# Fitting an antibody to a surface of mixed chemistry

How does an antibody hold a surface where arginines and lysines share space with acids, exposed backbone and nonpolar side chains? Burying a polar group strips away its water, and the binder must offer something in return. This is the problem posed by a site on an ASCH domain-containing protein from the Parcubacteria group.

Target sequence: MPNKAYTLRFSKVNRDSWNAIRLGAKKIETRAATVRYREIRAGDTLAFVCGRTRFKKRARRVRIFPTVASLLRTYRVTDINPYLSSAKELRAKYDSFSKYREKIRRHGLIAIELKE

Starting antibody Fv: VH: EVQLQQSGPELVQPGASVKISCKTSGYDSSYLYIHWVKQSHGKSLEWIGGIFFGNGRTSYKQSFKDKATLTVDKSSSTAYMELNSLTSEDSAVYYCATRTGNYWGQGTLVTVSA VL: DILLTQSPAILSVSPGERVSFSCRASQSVIDNLHWFQQRINGSPRLLIEYATDLASGIPSRFSGSGSGTDFTLTINSVESEDIADYYCQQDRNNPSTFGSGTKLEIK

Structure prediction before any mutation:
Amino acid sequence: MPNKAYTLRFSKVNRDSWNAIRLGAKKIETRAATVRYREIRAGDTLAFVCGRTRFKKRARRVRIFPTVASLLRTYRVTDINPYLSSAKELRAKYDSFSKYREKIRRHGLIAIELKE
Amino acid sequence: EVQLQQSGPELVQPGASVKISCKTSGYDSSYLYIHWVKQSHGKSLEWIGGIFFGNGRTSYKQSFKDKATLTVDKSSSTAYMELNSLTSEDSAVYYCATRTGNYWGQGTLVTVSA
Amino acid sequence: DILLTQSPAILSVSPGERVSFSCRASQSVIDNLHWFQQRINGSPRLLIEYATDLASGIPSRFSGSGSGTDFTLTINSVESEDIADYYCQQDRNNPSTFGSGTKLEIK
Repeated sequence: MPNKAYTLRFSKVNRDSWNAIRLGAKKIETRAATVRYREIRAGDTLAFVCGRTRFKKRARRVRIFPTVASLLRTYRVTDINPYLSSAKELRAKYDSFSKYREKIRRHGLIAIELKE
Repeated sequence: EVQLQQSGPELVQPGASVKISCKTSGYDSSYLYIHWVKQSHGKSLEWIGGIFFGNGRTSYKQSFKDKATLTVDKSSSTAYMELNSLTSEDSAVYYCATRTGNYWGQGTLVTVSA
Repeated sequence: DILLTQSPAILSVSPGERVSFSCRASQSVIDNLHWFQQRINGSPRLLIEYATDLASGIPSRFSGSGSGTDFTLTINSVESEDIADYYCQQDRNNPSTFGSGTKLEIK
């Protein structure tokens, strides 16, 4: 199948996560697995946008998890967010996003392993 | 792109400590994760641990937990590894590298001599 | 800890020959297996990431294959500059581990 391109936007308050992806410290991007993200497949191109700046990565592997607990059975917290070290901190980070607790409960999480 | 420049070779006595530097350039170091690797003469590579510049958090191989201390200085874009209580078994080349393995320092030879 | 077993320890071949390096993991690393070249007195150089993905700037004569526990690095036509030690590395599980290496010699 031909590879597709998707845009993942970051607010300015999340610029540190965007830069961590750009420089490889954050190996796994996660989002609530809403319809627009569930189409992403291995090999797809991802444009990471923060303000007026952007860079691209490719999706190496894509997985969907029903819960944060199931996500953390597969990935270390530091691979998802290198600033965090515990499940409690990660849940608090997700809770800081608008309606994200509900979105995760309803849709689960998509985890995207990244490569250049 | 990213460049990692390590401090020069060290000749030290048993029981001493040594602090190896790894200066990063080419990118904002605040978002780099640096790994440290040991290579004894004629032997394979051994992962020691890693450190994230962003918050200074560390991860260590258990066998190095009491041997090595990893730190970073964001203002100088430099990562450090301190090795304590040196013995002849610590004689090796030590490398710093980025988390992805794309960029490696040139290595720092540590020789522990009686 | 995941043990990576590289075989053989030494490969001795003529220029232009095809050569393959074996790396076997003590448990599945899926595709989190990377290959490095180290020339004498040099730093490790990433050749292949994620079992099959050629790293930036690496000549196309290098390729990688395998998944799970059995992995192969191949040079399809060996050149004199390929004289080096070759290592596999897994980073699926902490601690990350390296194989014992295979030395490539040119006759």

HC and LC mark the antibody's heavy and light chains, and residues without either label belong to the target. Numbering is sequential along each chain. All structures and binding outcomes here are computed predictions, not measurements.

At the start, the HC loops meet D16, L23, A25, D79, P82 and Y83, while the LC loops face K27, R60, R61, R76 and K115. Each step is compared with the reference, the best design so far, and only a superior variant replaces it.

## 1. HC position 99

What happens with R to E at position 99, in CDR-H3?

Prediction: The variant is far inferior by the score. HC R99 lies near the like charges of K27 and R76, but it also forms a salt bridge with D79 and a hydrogen bond to the A25 backbone. Glutamate can supply neither and may repel D79, though the variant cannot be placed reliably.

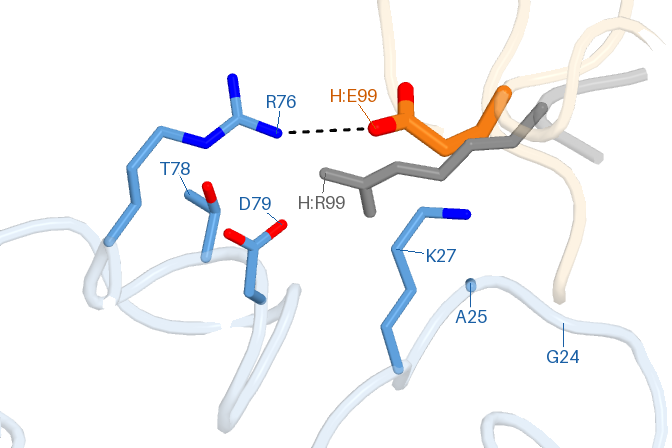
HC R to E at position 99, with the old side chain gray, the new one orange, and target residues including A25, K27, R76 and D79 blue. These views use one predicted model apiece and draw its polar contacts as dashes; only those that persist from model to model count as bonds in the text.

## 2. HC position 31

How does Y to K at position 31, in CDR-H1, fare?

Prediction: By the score, it is far inferior. HC Y31 hydrogen-bonds to D16 and rests against D16, N19, A20 and L23. Lysine could in principle pair with D16, but no dependable binding arrangement emerges, perhaps because the ring's broad surface is gone.

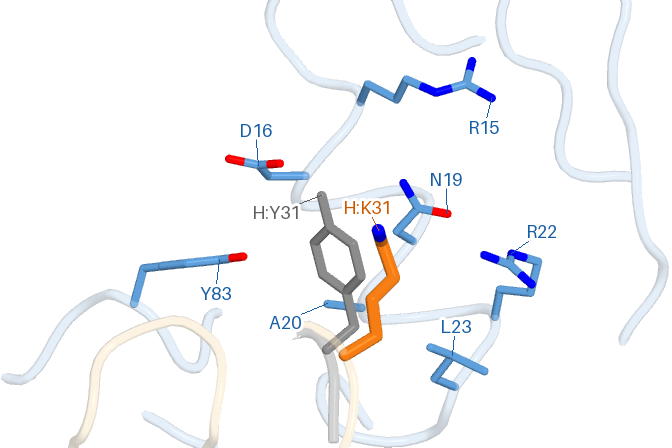
HC Y to K at position 31, laid onto the earlier design's pose, near D16, N19, A20 and L23.

## 3. HC position 52

What follows from F to Y at position 52, in CDR-H2?

Prediction: This mutation is far inferior by the score. HC F52 nestles against A25, P82 and Y83. The variant's placement is uncertain, but an added hydroxyl may crowd this nonpolar patch or be buried without a partner.

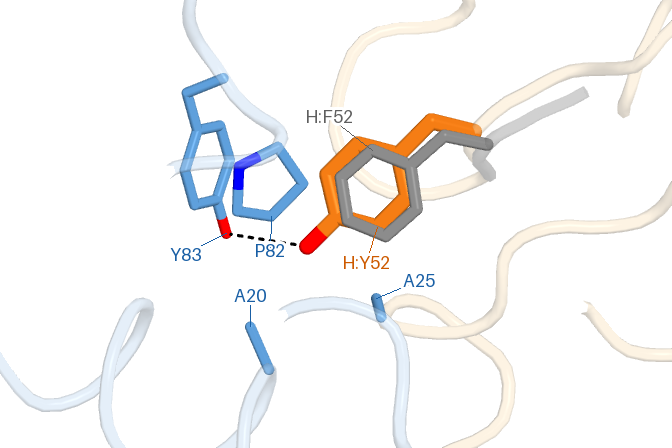
HC F to Y at position 52, with A20, A25, P82 and Y83.

## 4. HC position 52

And F to I at position 52?

Prediction: Isoleucine is also far inferior by the score, with no trustworthy model of the complex. Although nonpolar, its short, branched side chain probably cannot span A25, P82 and Y83 as the ring does.

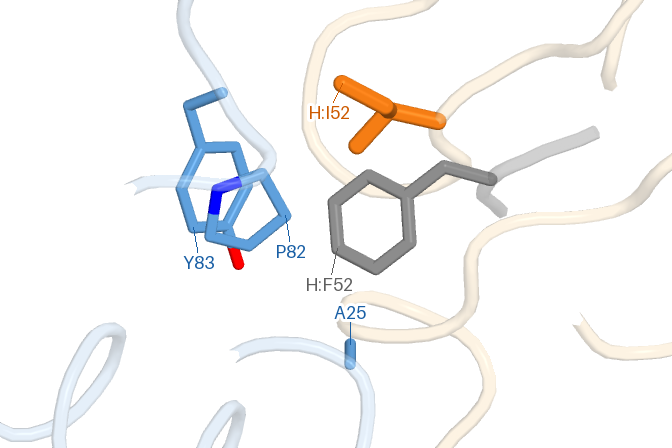
HC F to I at position 52, with A25, P82 and Y83.

## 5. LC position 30

What does I to E at position 30, in CDR-L1, do?

Prediction: The variant is superior by the score and becomes the reference. LC I30 only grazes R61 and R63, whereas LC E30 forms salt bridges with both. A carboxylate appears to make use of charges that a hydrocarbon leaves unanswered.

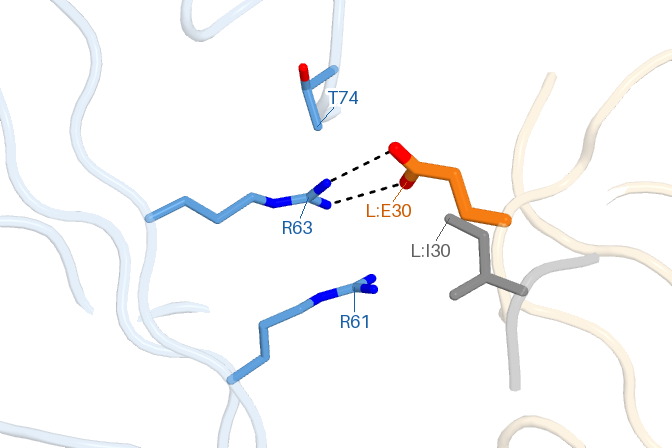
LC I to E at position 30, beside R61, R63 and T74.

## 6. LC position 91

How about D to W at position 91, in CDR-L3?

Prediction: The result is far inferior by the score. In the reference, LC D91 pairs with K27 and R76. Tryptophan keeps a backbone hydrogen bond to R76 and leans against it, but loses both salt bridges. LC Y50 gains contact with K27, while HC R99 loses its bonds to the A25 and T78 backbone, suggesting that the bulk also disturbs neighbours.

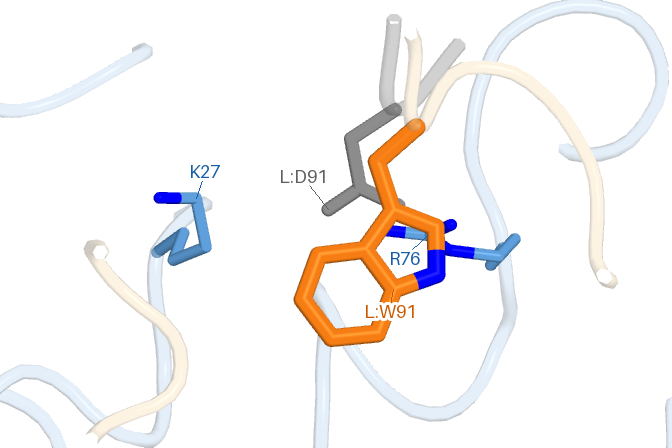
LC D to W at position 91, with K27 and R76.

## 7. HC position 52

With LC E30 in place, how does F to I at position 52 fare?

Prediction: Again it is far inferior by the score. This time the model shows isoleucine reaching P82 and Y83 but missing A25. HC Y27 also leaves L23, and HC R99 loses hydrogen bonds to A25 and T78, so the ring may help seat the surrounding loops.

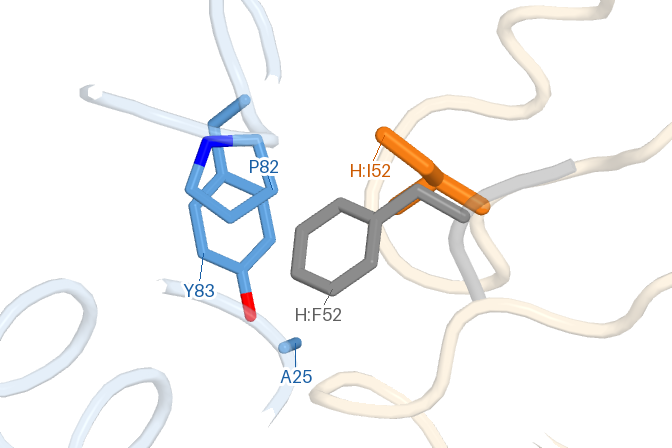
HC F to I at position 52, beside A25, P82 and Y83.

## 8. HC position 30

What comes of S to L at position 30, in CDR-H1?

Prediction: The score is essentially unchanged, and the reference keeps serine. HC S30 just brushes Y83, and leucine finds no lasting contact, so its extra nonpolar surface seems to go unused.

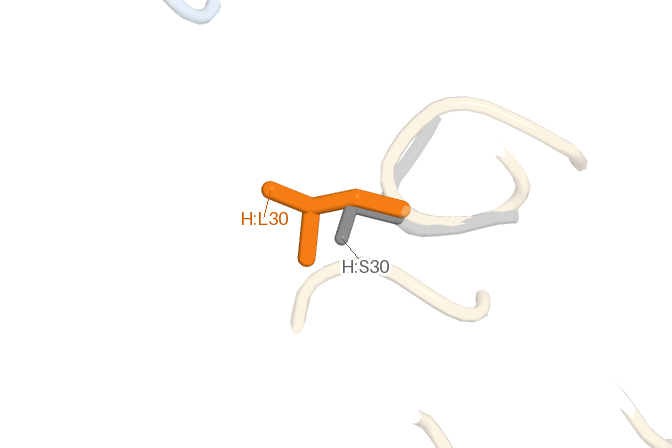
HC S to L at position 30, with no target residue close enough to draw.

## 9. HC position 31

Where does Y to N at position 31 leave the design?

Prediction: It is inferior by the score. Tyrosine's hydrogen bond to D16 and close fit against D16, N19 and L23 give way to glancing contacts. Asparagine can form hydrogen bonds, but probably lacks the reach and breadth needed here.

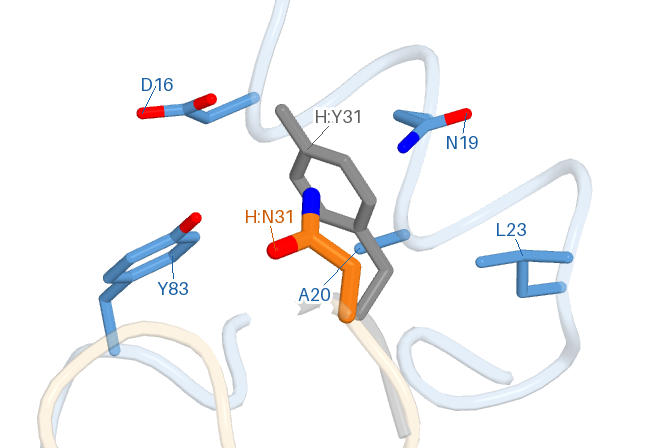
HC Y to N at position 31, near D16, N19, L23 and Y83.

## 10. LC positions 50 and 91

What if Y to I at position 50, in CDR-L2, accompanies D to S at position 91?

Prediction: Together they are far inferior by the score. LC Y50 hydrogen-bonds to K27 and lies against R60, while LC D91 pairs with K27 and R76. The variant has no reliable placement. Removing both partners of K27 may matter, but the blame cannot be divided.

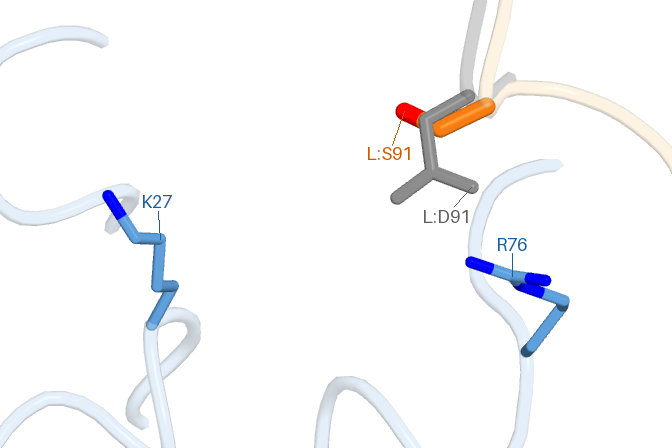
LC D to S at position 91, with K27 and R76.

## 11. LC position 96

What is the effect of S to E at position 96, in CDR-L3?

Prediction: By the score, the mutation is superior, and it is carried forward. Serine has no stable target contact, whereas the longer glutamate lies along R76 and forms a salt bridge, as LC D91 gives up its own to that arginine. HC Y33 also settles against A25 and P82, and HC R99 against A25, so a closer overall fit may contribute.

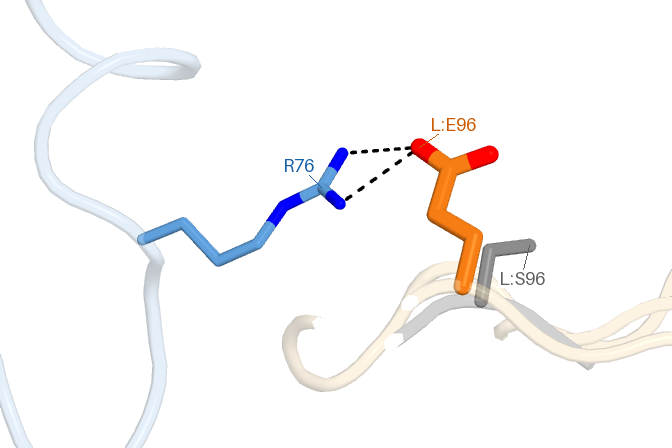
LC S to E at position 96, beside R76.

## 12. LC positions 50 and 53

How does CDR-L2 respond to Y to L at position 50 plus D to L at position 53?

Prediction: The pair is far inferior by the score. LC L50 still meets R60 but cannot hydrogen-bond to K27. LC D53 skims R60 and K115, while its replacement skims only R60. Losing polar groups beside basic residues is a plausible cost, though neither mutation is isolated.

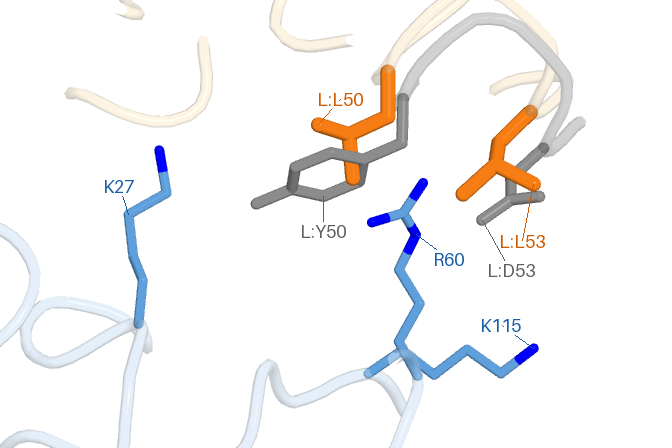
LC Y to L at position 50 and D to L at position 53, with K27, R60 and K115.

## 13. HC position 99

What about R to K at position 99?

Prediction: Lysine is inferior by the score. It retains the D79 salt bridge and the bond to the T78 backbone, but loses those to the A25 backbone and the T78 side chain. HC Y33 also leaves A25 and P82. Charge alone seems insufficient, since arginine's flat guanidinium can bridge more widely spaced acceptors.

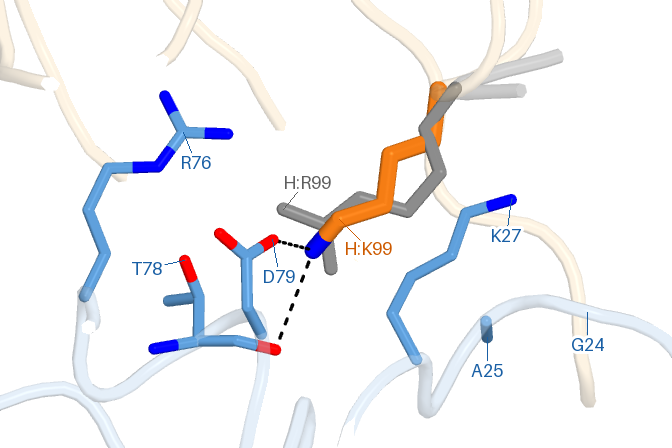
HC R to K at position 99, near A25, T78 and D79.

## 14. HC position 54

How does G to D at position 54, in CDR-H2, turn out?

Prediction: The design is far inferior by the score and cannot be positioned with confidence. HC G54 makes only faint contact with Y83, which does not explain the result. The loop may need glycine's small size or backbone freedom.

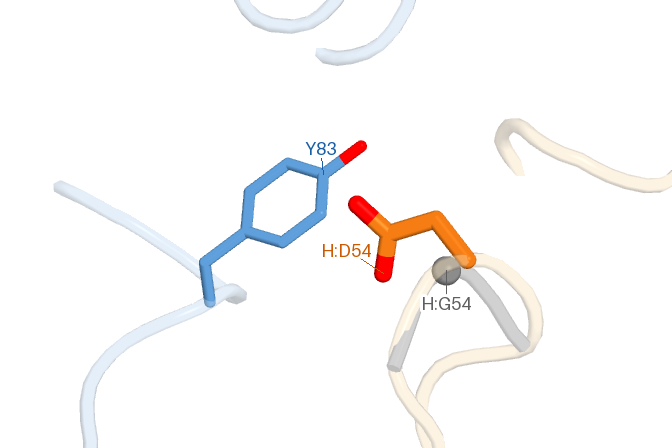
HC G to D at position 54, laid onto the earlier design's pose, near Y83.

## 15. LC position 92

What does R to K at position 92, in CDR-L3, bring?

Prediction: The two designs are about level by the score, so arginine stays. LC R92 touches T74 and hydrogen-bonds to the R73 and T74 backbone. Lysine keeps the T74 bond and sits near the like charge of R63, differences that apparently matter little.

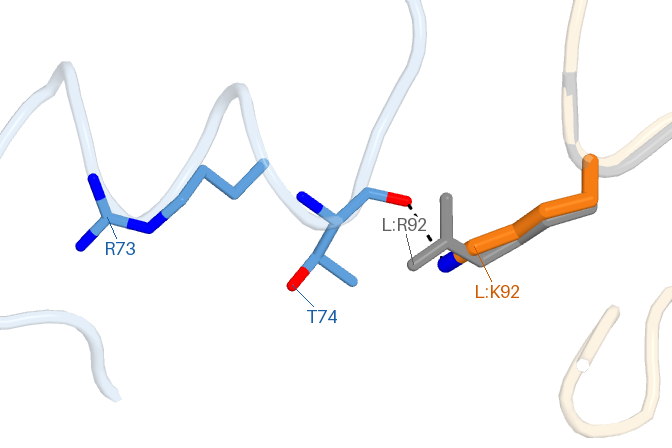
LC R to K at position 92, with R73 and T74.

## 16. HC position 57

What results from R to I at position 57, in CDR-H2?

Prediction: By the score, isoleucine is far inferior. HC R57 hydrogen-bonds to S85 and forms a salt bridge with E89, whereas isoleucine merely grazes Y83 and S85. LC Y50 also loses its bond to K27. This stretch of the target seems to call for a polar partner.

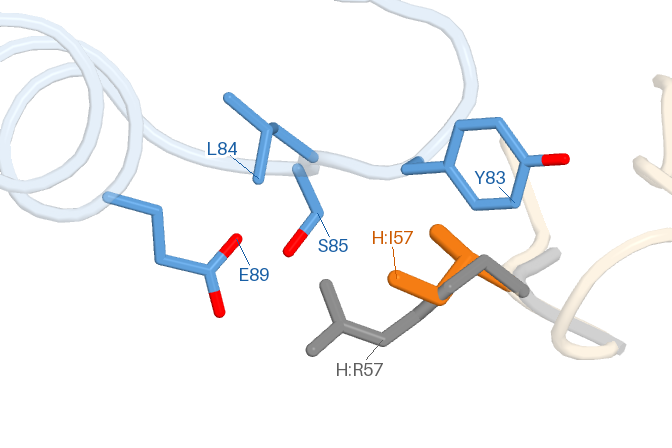
HC R to I at position 57, near Y83, S85 and E89.

## 17. HC position 55

How does N to L at position 55, in the same loop, compare?

Prediction: It is far inferior by the score. Both side chains lie against Y83, but only asparagine hydrogen-bonds to its backbone. The contacts of HC Y33 with P82, HC R57 with E89 and HC R99 with A25 also diminish, suggesting that the amide anchors the loop.

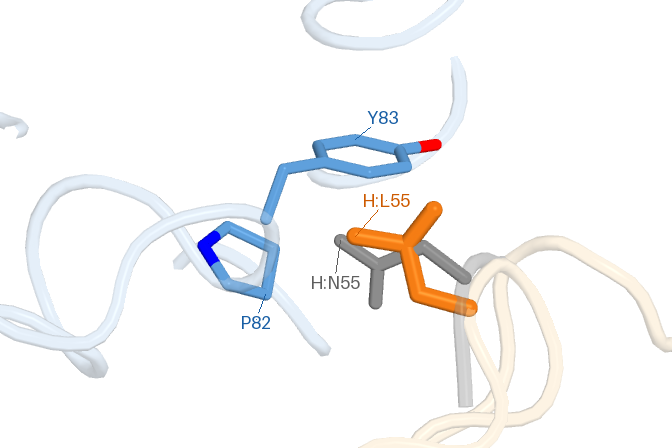
HC N to L at position 55, with P82 and Y83.

## 18. HC positions 57 and 102

What happens when R to N at position 57 joins N to K at position 102, in CDR-H3?

Prediction: The combination is superior by the score, and both mutations are kept. HC N57 trades arginine's bonds to S85 and E89 for hydrogen bonds to the P82 and L84 backbone, and rests against Y83. Neither residue at HC position 102 holds a target contact. The new backbone bonds are a plausible cause, but neither mutation is tested alone.

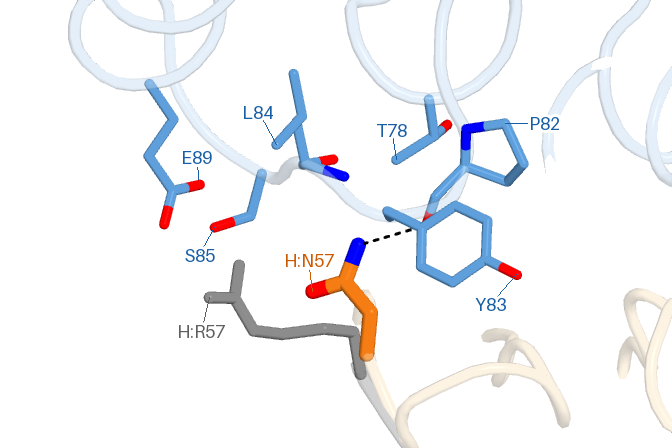
HC R to N at position 57, near P82, Y83, L84, S85 and E89.

## What does this target want?

The best design carries LC E30, LC E96, HC N57 and HC K102. It is far superior to the start by the score, and its interface is predicted with confidence.

Final sequence: VH: EVQLQQSGPELVQPGASVKISCKTSGYDSSYLYIHWVKQSHGKSLEWIGGIFFGNGNTSYKQSFKDKATLTVDKSSSTAYMELNSLTSEDSAVYYCATRTGKYWGQGTLVTVSA VL: DILLTQSPAILSVSPGERVSFSCRASQSVEDNLHWFQQRINGSPRLLIEYATDLASGIPSRFSGSGSGTDFTLTINSVESEDIADYYCQQDRNNPETFGSGTKLEIK

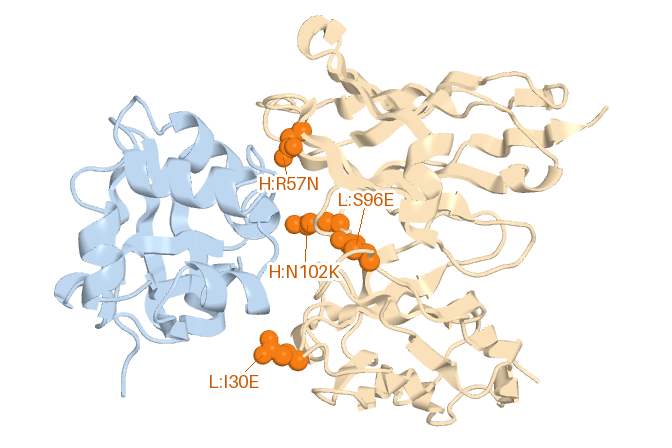
The whole final complex, with the target pale blue, the binder pale orange, and side chains that differ from the start as orange spheres.

On the light chain, the predictions favor acids that reach the target's basic residues: LC E30 for R61 and R63, LC E96 for R76, and LC D91 for K27. LC D31 and LC D53 add modelled salt bridges, and LC Y50 lies against R60, though none of these is tested alone.

On the heavy chain, they favor specific shapes: tyrosine at HC 31 against D16, N19 and L23, and phenylalanine at HC 52 against A25, P82 and Y83. Arginine at HC 99 links D79 with nearby backbone, and glycine is preferred to aspartate at HC 54. Short amides at HC 55 and HC 57 match the backbone from P82 to L84, although HC N57 is supported only alongside HC K102.

The predictions argue against replacing those rings, even with close relatives, swapping hydrogen-bonding side chains for hydrocarbons, or placing an acid at HC 99 simply because basic residues lie nearby. Added negative charge is favored where it reaches an arginine without displacing a residue that already holds the interface together.